Substitutions in an antibody Fv against a Guyparkeria DUF1249 protein

The starting design is an antibody Fv that sits on a helix, loop and strand surface of a DUF1249 domain-containing protein from Guyparkeria. All structures, and all gains and losses in binding, are computational estimates rather than measurements.

Target: MNVNTGIPHYTEHDPFDQLMDLYEQNYILIRRLLGDLRRLTPGDEFTLGFQVIARVTERGRFTLELAFTDHAALDSQQQPVTLRVRIYLDARSAELHDPRHPAACLKADRTECNRARQSRNRLLQRWLLARLRRH

Starting design: VH: QVQLVQSGAEVKKPGASVKVSCKGSGYTFTNSPMHWVRQAPGQRLEWIGEIYPDDSYAKYNQKFKGRVTLTVDISASTAYMELSSLRSEDTAVYYCARSDGGTLLDIWGQGTLVTVSS VL: DVVMTQSPLSLPVTPGEPASISCRSSQSLLRPNGKNQLNWYLQKPGQSPQLLIYGASNRASGVPDRFSGSGSGTDFTLKISRVEAEDVGVYYCMQDLVLPITFGQGTKVEIK

Predicted starting complex, target first:
């Protein structure tokens, strides 16, 4: 985790580099939780706690898609809370998709988009760390 | 050509340590976990542990807890298994093996005989 | 730990005849995706183990069609439809559903 290196330079505030680091950290956390990700295929499921399930939903040649569902936690529409994650196997990266806004950032403001992605993926990180403490 | 090449045979006294190396070639070393398995004479294969080279995260068979340490040197594409406090029952052939996505332990090293005798 | 039990432990065979090896696990190896985490290995004399079958029934690359795996849950079978002299060695089943990975005792196949 490199939140502050103490070295004054403009890359210290580069949202893209921070986001890529976070994606790599989340990949590692998911692998620690689910094991070797390269073995996974659609339909694989993992129990991560009371009513908490990870399911492999799609598999491409270089990609994997997961749904993490907490069946004990309901959203405003009485549906279980689900975190949808796309994994890029060769890049060793994992990215949380916004369940209410599945499209990528559509605005030209790259800085604002990267900060929003960073916030979502910090949420994923905290969620994954909580599962590893119980796993 | 995927290949795992292990260090040579070792003879040790009880209480000593041994460190076996396993050099991988023909594949991206950091993409696959490395496993260690041993086989004592006339006995079944026994899993020792696994390590993910990119973050050095290791998992161990509880039977060996406290006595085994798995490490890697990414720049040398080499994994290591160190077993301490050796006993005569640790006499065995020690194998490294990697997994390829979709299959577990598909490529094995040639094995390293470790003999523990007083 | 998941206990893997093979039978028979010794299997003398006549070349050209079929052979069958049983493996039982102390718990189900079936995943929710319908796949069984059961693998078969052959260790020829003086060699490292080599993968024959993965996922209970899938032949590894380069493994002849005379080898086939079947079974689900706790009971699994490896069959050799016509045994050849090169098939001698010790056969092991292995589960990779839960850690620690565990192997069966081995079945020594030899020409009688």
């Amino acid at each position: 985790m490199n939140v502050n290196t103490g070295i004054p330079h403009y890359t210290e505030h580069d949202p893209f580099d921070q986001l890529m680091d976070l994606y790599e950290q989340n990949y590692i956390l998911i692998r620690r939780l689910l094991g070797d990700l390269r073995r996974l295929t659609p339909g694989d499921e993992f129990t991560l706690g009371f009513q908490v399930i990870a399911r492999v939903t799609e598999r491409g040649r270089f990609t994997l898609e997961l749904a993490f569902t907490d069946h004990a936690a309901l959203d405003s529409q009485q549906q279980p809370v689900t975190l949808r994650v796309r994994i890029y196997l060769d890049a060793r990266s994992a990215e949380l998709h916004d369940p209410r806004h599945p499209a990528a950032c559509l605005k030209a403001d790259r800085t604002e988009c990267n900060r929003a992605r960073q916030s979502r993926n910090r949420l994923l990180q905290r969620w994954l760390l909580a599962r590893l403490r119980r796993h | 050509q995927v290949q795992l090449v292990q260090s040579g045979a070792e003879v040790k006294k009880p209480g000593a340590s041994v460190k076996v190396s396993c050099k991988g070639s023909g594949y991206t070393f950091t993409n696959s976990p490395m496993h260690w398995v041993r086989q004592a004479p006339g006995q079944r294969l026994e899993w020792i542990g696994e390590i993910y080279p990119d973050d050095s995260y290791a998992k161990y068979n509880q039977k060996f807890k406290g006595r085994v340490t798995l490490t890697v040197d990414i720049s040398a594409s080499t994994a290591y298994m160190e077993l301490s406090s050796l006993r005569s029952e640790d006499t065995a052939v020690y194998y490294c093996a990697r997994s390829d996505g979709g299959t577990l332990l598909d490529i094995w090293g040639q094995g390293t005989l470790v003999t523990v005798s007083s | 730990d998941v206990v893997m039990t093979q039978s028979p432990l010794s299997l003398p065979v006549t070349p050209g005849e079929p052979a069958s090896i049983s493996c039982r696990s102390s718990q189900s190896l079936l995943r929710p995706n319908g796949k069984n985490q059961l693998n078969w290995y052959l260790q020829k004399p003086g060699q490292s183990p080599q993968l024959l079958i993965y996922g209970a029934s899938n032949r590894a690359s380069g493994v002849p069609d005379r080898f086939s795996g079947s079974g689900s849950g706790t009971d699994f079978t490896l069959k050799i439809s016509r045994v050849e002299a090169e098939d001698v060695g010790v056969y092991y089943c292995m589960q990779d559903l839960v850690l620690p990975i565990t192997f069966g005792q081995g079945t020594k196949v030899e020409i009688k």

Numbering is sequential along each chain and follows no antibody scheme. In CDR-H2, heavy D54 forms salt bridges with target R31 and R92, and heavy D55 with target R31 and R32, while heavy Y52 and Y57 lie against target R31 and R32, respectively. CDR-H1 meets target D36, R38 and R92. Light D96 pairs with target R39, and CDR-L1 reaches target G43 and D44.

Step 1. Heavy P33S/G101L replaces a CDR-H1 proline resting on target D36 and a CDR-H3 glycine that grazes target R38 and R39. Predicted affinity is much lower than for the starting design. No reliable pose emerges, so the cause is uncertain, although exchanging either proline or glycine can alter a loop's shape.

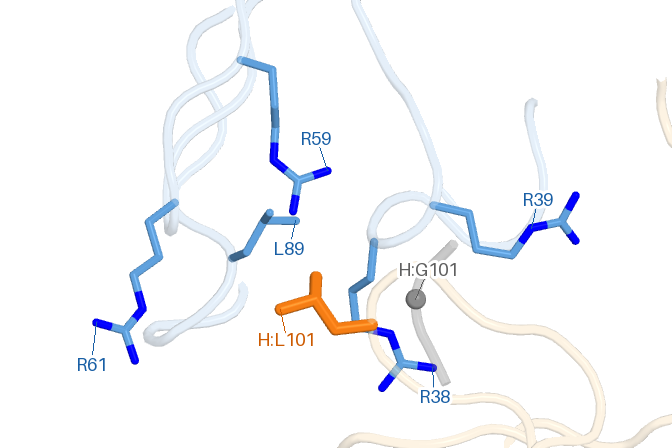
Heavy G101L near target R38 and R39, with the old side chain in gray, the new one in orange and target residues in blue. The close-ups each come from a single predicted structure, whose polar contacts are dashed; some don't hold up in repeat predictions, and the text doesn't count them.

Step 2. Heavy G102Y is combined with light N33V. The glycine brushes target R38 and R39, while the asparagine lies against target G43 and hydrogen-bonds to D44. The pair is computed to be strongly unfavorable, and the Fv cannot be placed with confidence. Valine lacks the hydrogen-bonding amide and tyrosine may crowd CDR-H3, so either could be responsible.

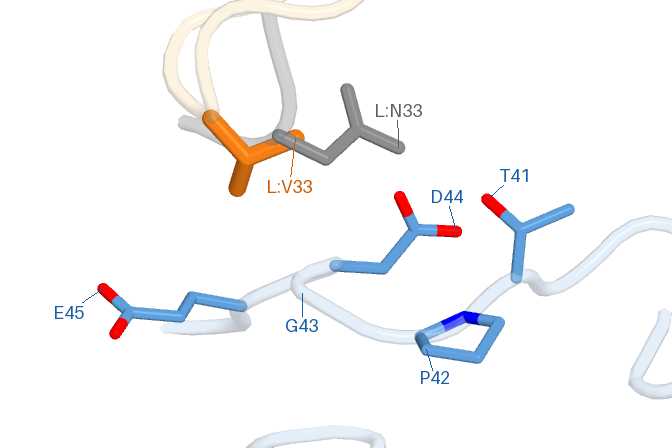
Light N33V beside target residues T41 to E45.

Step 3. Heavy D55W and light R31E alter two charged positions. Heavy D55 touches target I28 and pairs with target R31 and R32, and light R31 pairs with target D44. The variant is predicted to bind more weakly. Its pose is uncertain, but poorer charge matching is plausible, since an acid is removed from a basic patch and another is introduced opposite an aspartate.

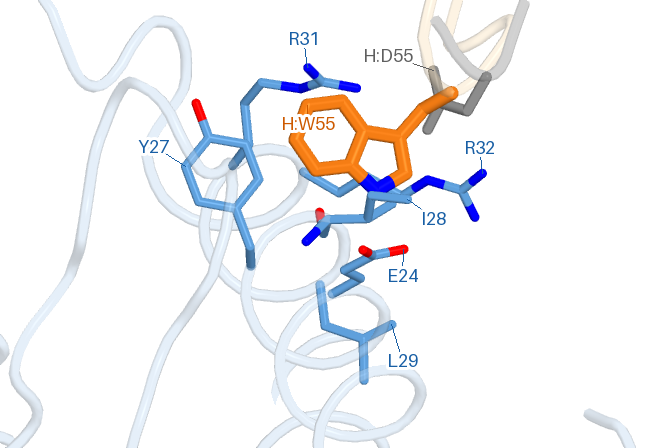
Heavy D55W, overlaid on the earlier pose, near target I28, R31 and R32.

Step 4. Heavy N31T accompanies light D96N. Heavy N31 contacts target R38 through packing and a backbone hydrogen bond, and light D96 forms a salt bridge with target R39. The substitutions are predicted to destabilize the complex greatly, leaving no dependable pose. Neutralizing the partner of target R39 is a likely contributor, though its effect is not isolated.

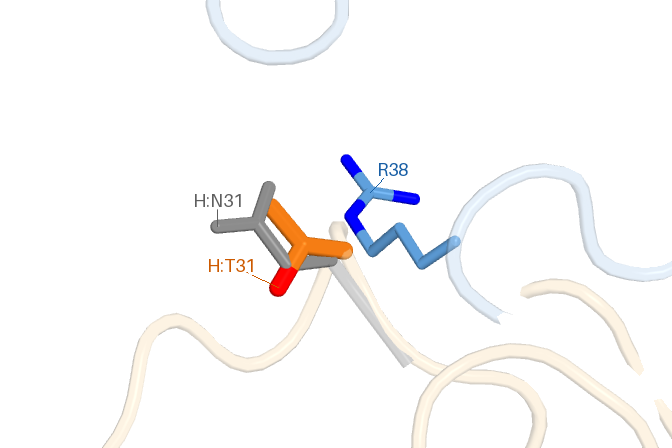
Heavy N31T, overlaid on the earlier pose, beside target R38.

Step 5. Heavy Y52S shortens a residue that lies against target R31 and hydrogen-bonds to the backbone of target D36. Predicted affinity is far lower, and no clear binding mode remains. Serine keeps a hydroxyl but is probably too short to reach that backbone or cover the arginine.

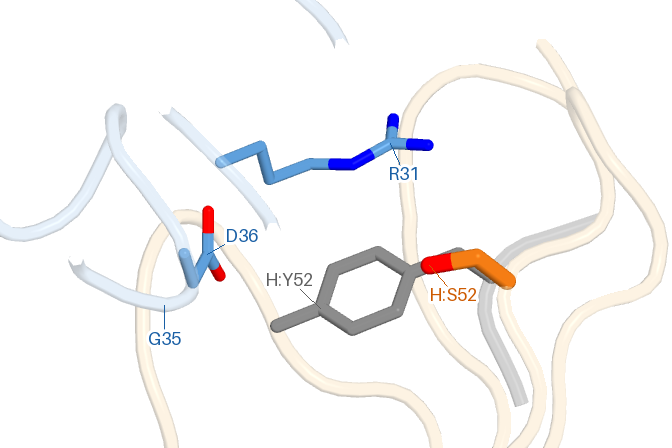
Heavy Y52S, overlaid on the earlier pose, with target R31, G35 and D36.

Step 6. Heavy Y52H changes the same tyrosine, and light P32Y replaces a proline in marginal contact with target G43. This combination is computed to be highly unfavorable, with no trustworthy pose. Histidine may lack the reach of tyrosine despite being aromatic, but added bulk in CDR-L1 could also matter.

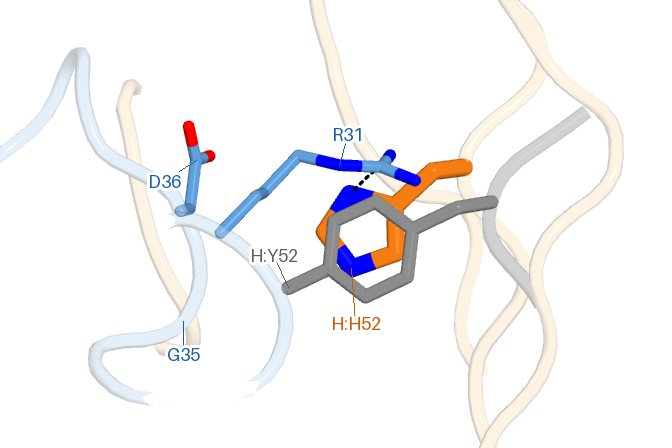
Heavy Y52H with target R31, G35 and D36.

Step 7. Heavy T30A/Y52R replaces the threonine that hydrogen-bonds to target R92 and the tyrosine on target R31. The Fv is predicted to bind much more weakly, and its placement is unresolved. An arginine facing target R31 would plausibly be repelled, and alanine has no hydroxyl to offer target R92. The starting design remains the best design so far.

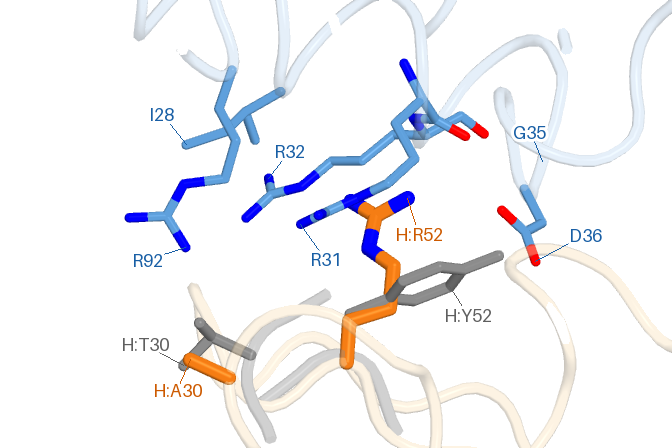
Heavy T30A/Y52R, overlaid on the earlier pose, near target R31, R32, D36 and R92.

Step 8. Heavy D100G removes a CDR-H3 side chain that has no persistent contact with the target. The substitution is predicted to stabilize the complex and is carried forward. Glycine makes no lasting contact either, so contacts do not explain the gain. Its backbone freedom may let the loop settle more comfortably.

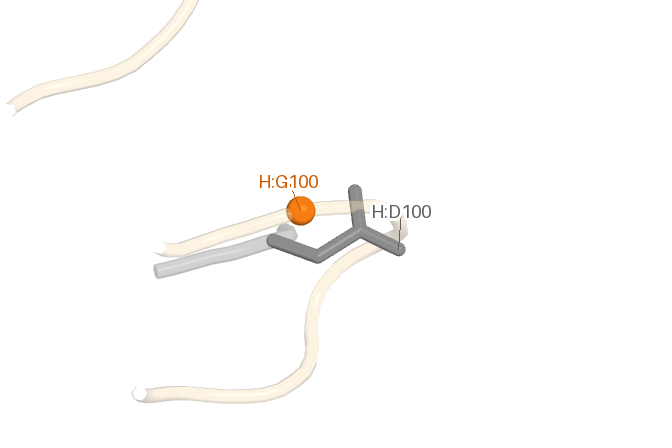
Heavy D100G, with no target residue near enough to be drawn.

Step 9. Heavy N31D is paired with light P32S. In the best design so far, heavy N31 rests on target R38 and makes a backbone hydrogen bond with it, while light P32 lies against target E45. Predicted affinity is higher, and both substitutions are kept. Heavy D31 retains the backbone bond and adds a salt bridge to target R92, and light S32 hydrogen-bonds to the backbone of target G43 and E45. Heavy S32 and the backbone of heavy S99 gain hydrogen bonds to target R38, while heavy P33 eases away from target D36. Better polar matching probably underlies the gain, but neither substitution can be credited alone.

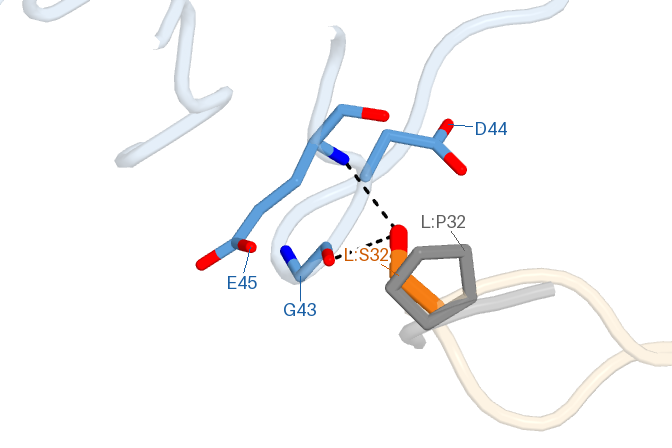
Light P32S beside target G43, D44 and E45.

Step 10. Light N33H replaces an asparagine that now hydrogen-bonds to target T41 and D44 and sits against G43 and D44. The change is computed to be unfavorable and is not retained. Histidine instead contacts target P42 and G43 and bonds to their backbone. Heavy S32 loses its bond to target R38, and light S32 its bond to target E45. The compact amide seems to fit this network better than the ring does.

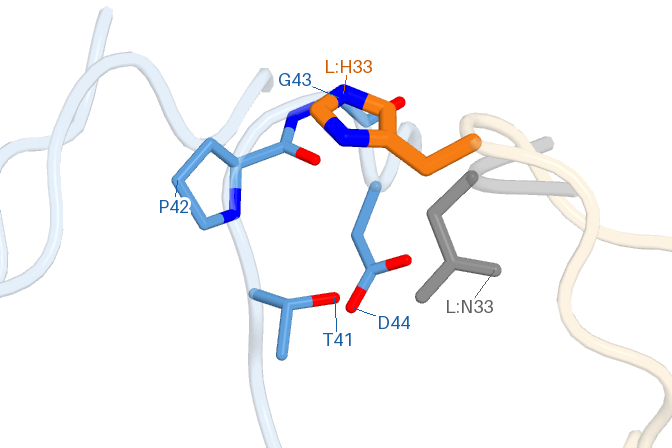
Light N33H with target T41, P42, G43 and D44.

Step 11. Heavy P33A and light K35Y change residues with only faint contacts, the proline to target D36 and R38 and the lysine to target T41. The variant is predicted to bind far more weakly. Neither new residue holds a contact. Light Q37 gains a hydrogen bond to target R39, but heavy S32 and S99 lose theirs to target R38, as does light S32 to target E45. One or both original residues may help position their neighbors.

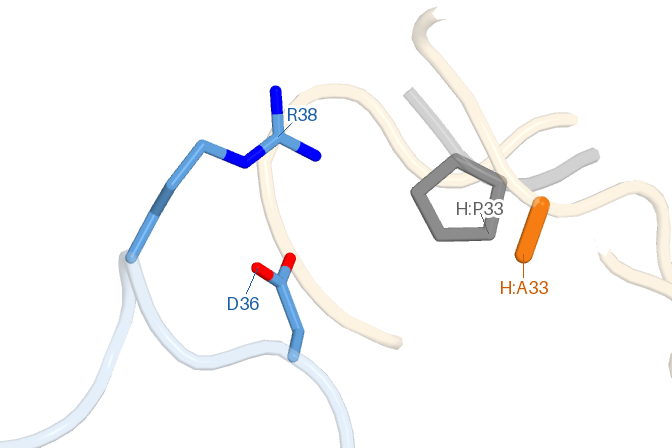
Heavy P33A near target D36 and R38.

Step 12. Heavy S99D changes a residue whose backbone hydrogen-bonds to target R38, and light K35M replaces the lysine that skims target T41. Together they are predicted to destabilize the complex severely. The pose shifts, and light M35 has no steady contact. Heavy D99 keeps the backbone bond but lies close to target D36. Repulsion between these acids is a reasonable explanation, even though a like-charge approach between light R31 and target R39 disappears. Losing the lysine may also contribute.

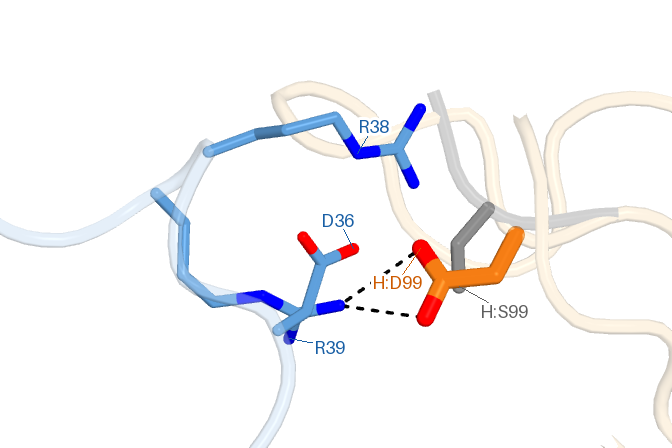
Heavy S99D with target D36, R38 and R39.

Step 13. Heavy T103P and light Q37Y are introduced into the design from step 9. The threonine has no stable target contact, and the glutamine only grazes target R39. The variant is predicted to bind more tightly and becomes the best design so far. Light Y37 lies against target R39, which heavy P103 lightly touches. Heavy G102 and light D96 gain backbone hydrogen bonds to that arginine, and light R31 now rests on target F46. The ring and a stiffer CDR-H3 may together enclose target R39, though their separate shares are unknown.

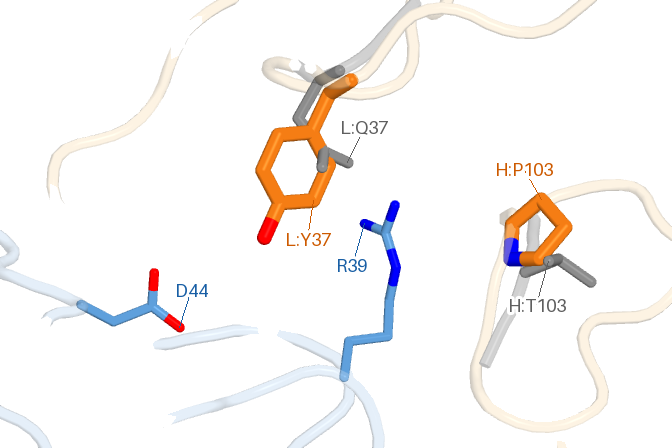
Light Q37Y and heavy T103P with target R39 and D44.

Step 14. Heavy Y57D puts an acid in place of the ring lying against target R32. Predicted affinity is lower, so the tyrosine stays. Aspartate scarcely reaches the arginine, suggesting that an opposite charge on so short a side chain does not make up for lost packing.

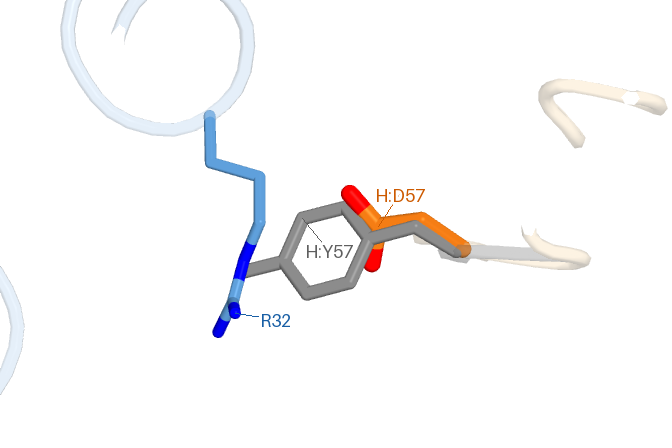
Heavy Y57D beside target R32.

Step 15. Heavy Y52A/L104K replaces the tyrosine contacting target R31 and D36 and a leucine resting on target R39. The pair is computed to be very unfavorable, and no pose can be assigned with confidence. Loss of the ring could suffice, as step 5 suggests, and lysine beside target R39 may add repulsion.

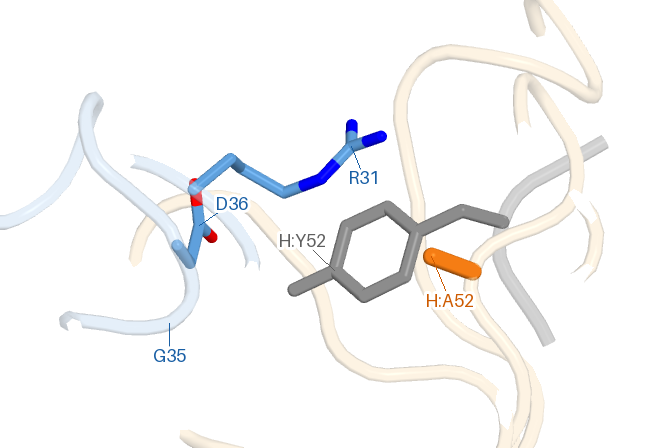
Heavy Y52A with target R31, G35 and D36.

Step 16. Heavy Y57E/L104T changes the residues packed against target R32 and R39, respectively. Predicted affinity is much lower, and neither substitution is kept. Glutamate maintains contact with target R32 and adds a salt bridge to target R31, whereas threonine hardly reaches target R39. Heavy T30 gains a hydrogen bond to target R92, and heavy D54 loses its packing there. Reduced nonpolar cover of target R39 may be the main cost, but the two effects are not separated.

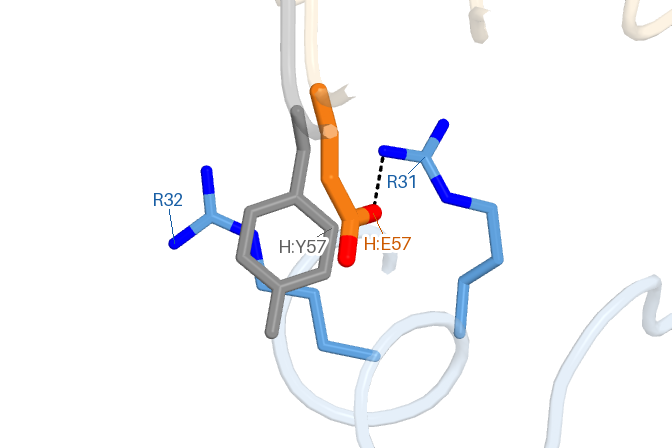
Heavy Y57E near target R31 and R32.

The best design overall comes from step 13 and carries heavy N31D/D100G/T103P and light P32S/Q37Y. It is predicted to bind far more tightly than the starting design, with a confidently modelled interface.

Final design: VH: QVQLVQSGAEVKKPGASVKVSCKGSGYTFTDSPMHWVRQAPGQRLEWIGEIYPDDSYAKYNQKFKGRVTLTVDISASTAYMELSSLRSEDTAVYYCARSGGGPLLDIWGQGTLVTVSS VL: DVVMTQSPLSLPVTPGEPASISCRSSQSLLRSNGKNYLNWYLQKPGQSPQLLIYGASNRASGVPDRFSGSGSGTDFTLKISRVEAEDVGVYYCMQDLVLPITFGQGTKVEIK

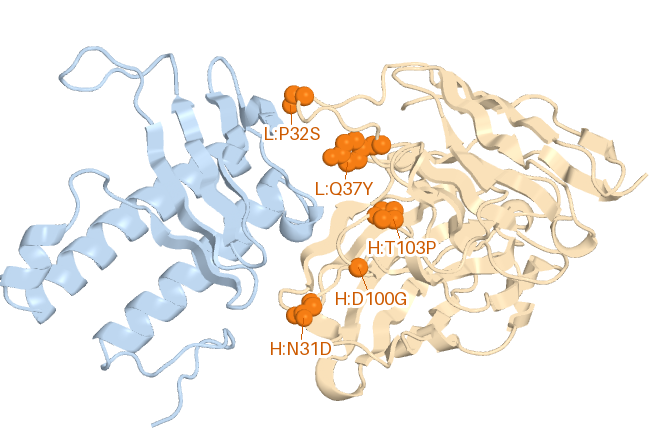
The final complex, with the target in pale blue, the binder in pale orange and side chains that differ from the start as orange spheres.

The predictions favor a binder that meets this target's arginines with both acids and packing surfaces. Around target R31, R32 and R92, that means aspartates at heavy 54 and 55 and tyrosines at heavy 52 and 57, with each tyrosine supported by a single substitution. Target R39 is best served by an acid at light 96, an aromatic ring at light 37 and a nonpolar side chain at heavy 104, although this evidence comes from paired changes. Target R38 takes hydrogen bonds from heavy D31, S32 and S99. The target stretch from T41 to F46 suits a basic residue at light 31, a small hydroxyl at light 32 and an amide at light 33. Away from direct contact, glycine is favored over aspartate at heavy 100.

The computed results argue against shortening heavy Y52 or Y57 and against a ring at light 33. Less directly, they disfavor like charges across the interface, such as an acid at heavy 99 or light 31, and the replacement of heavy P33, G101, G102 or light K35, which may shape the loops despite their limited contacts.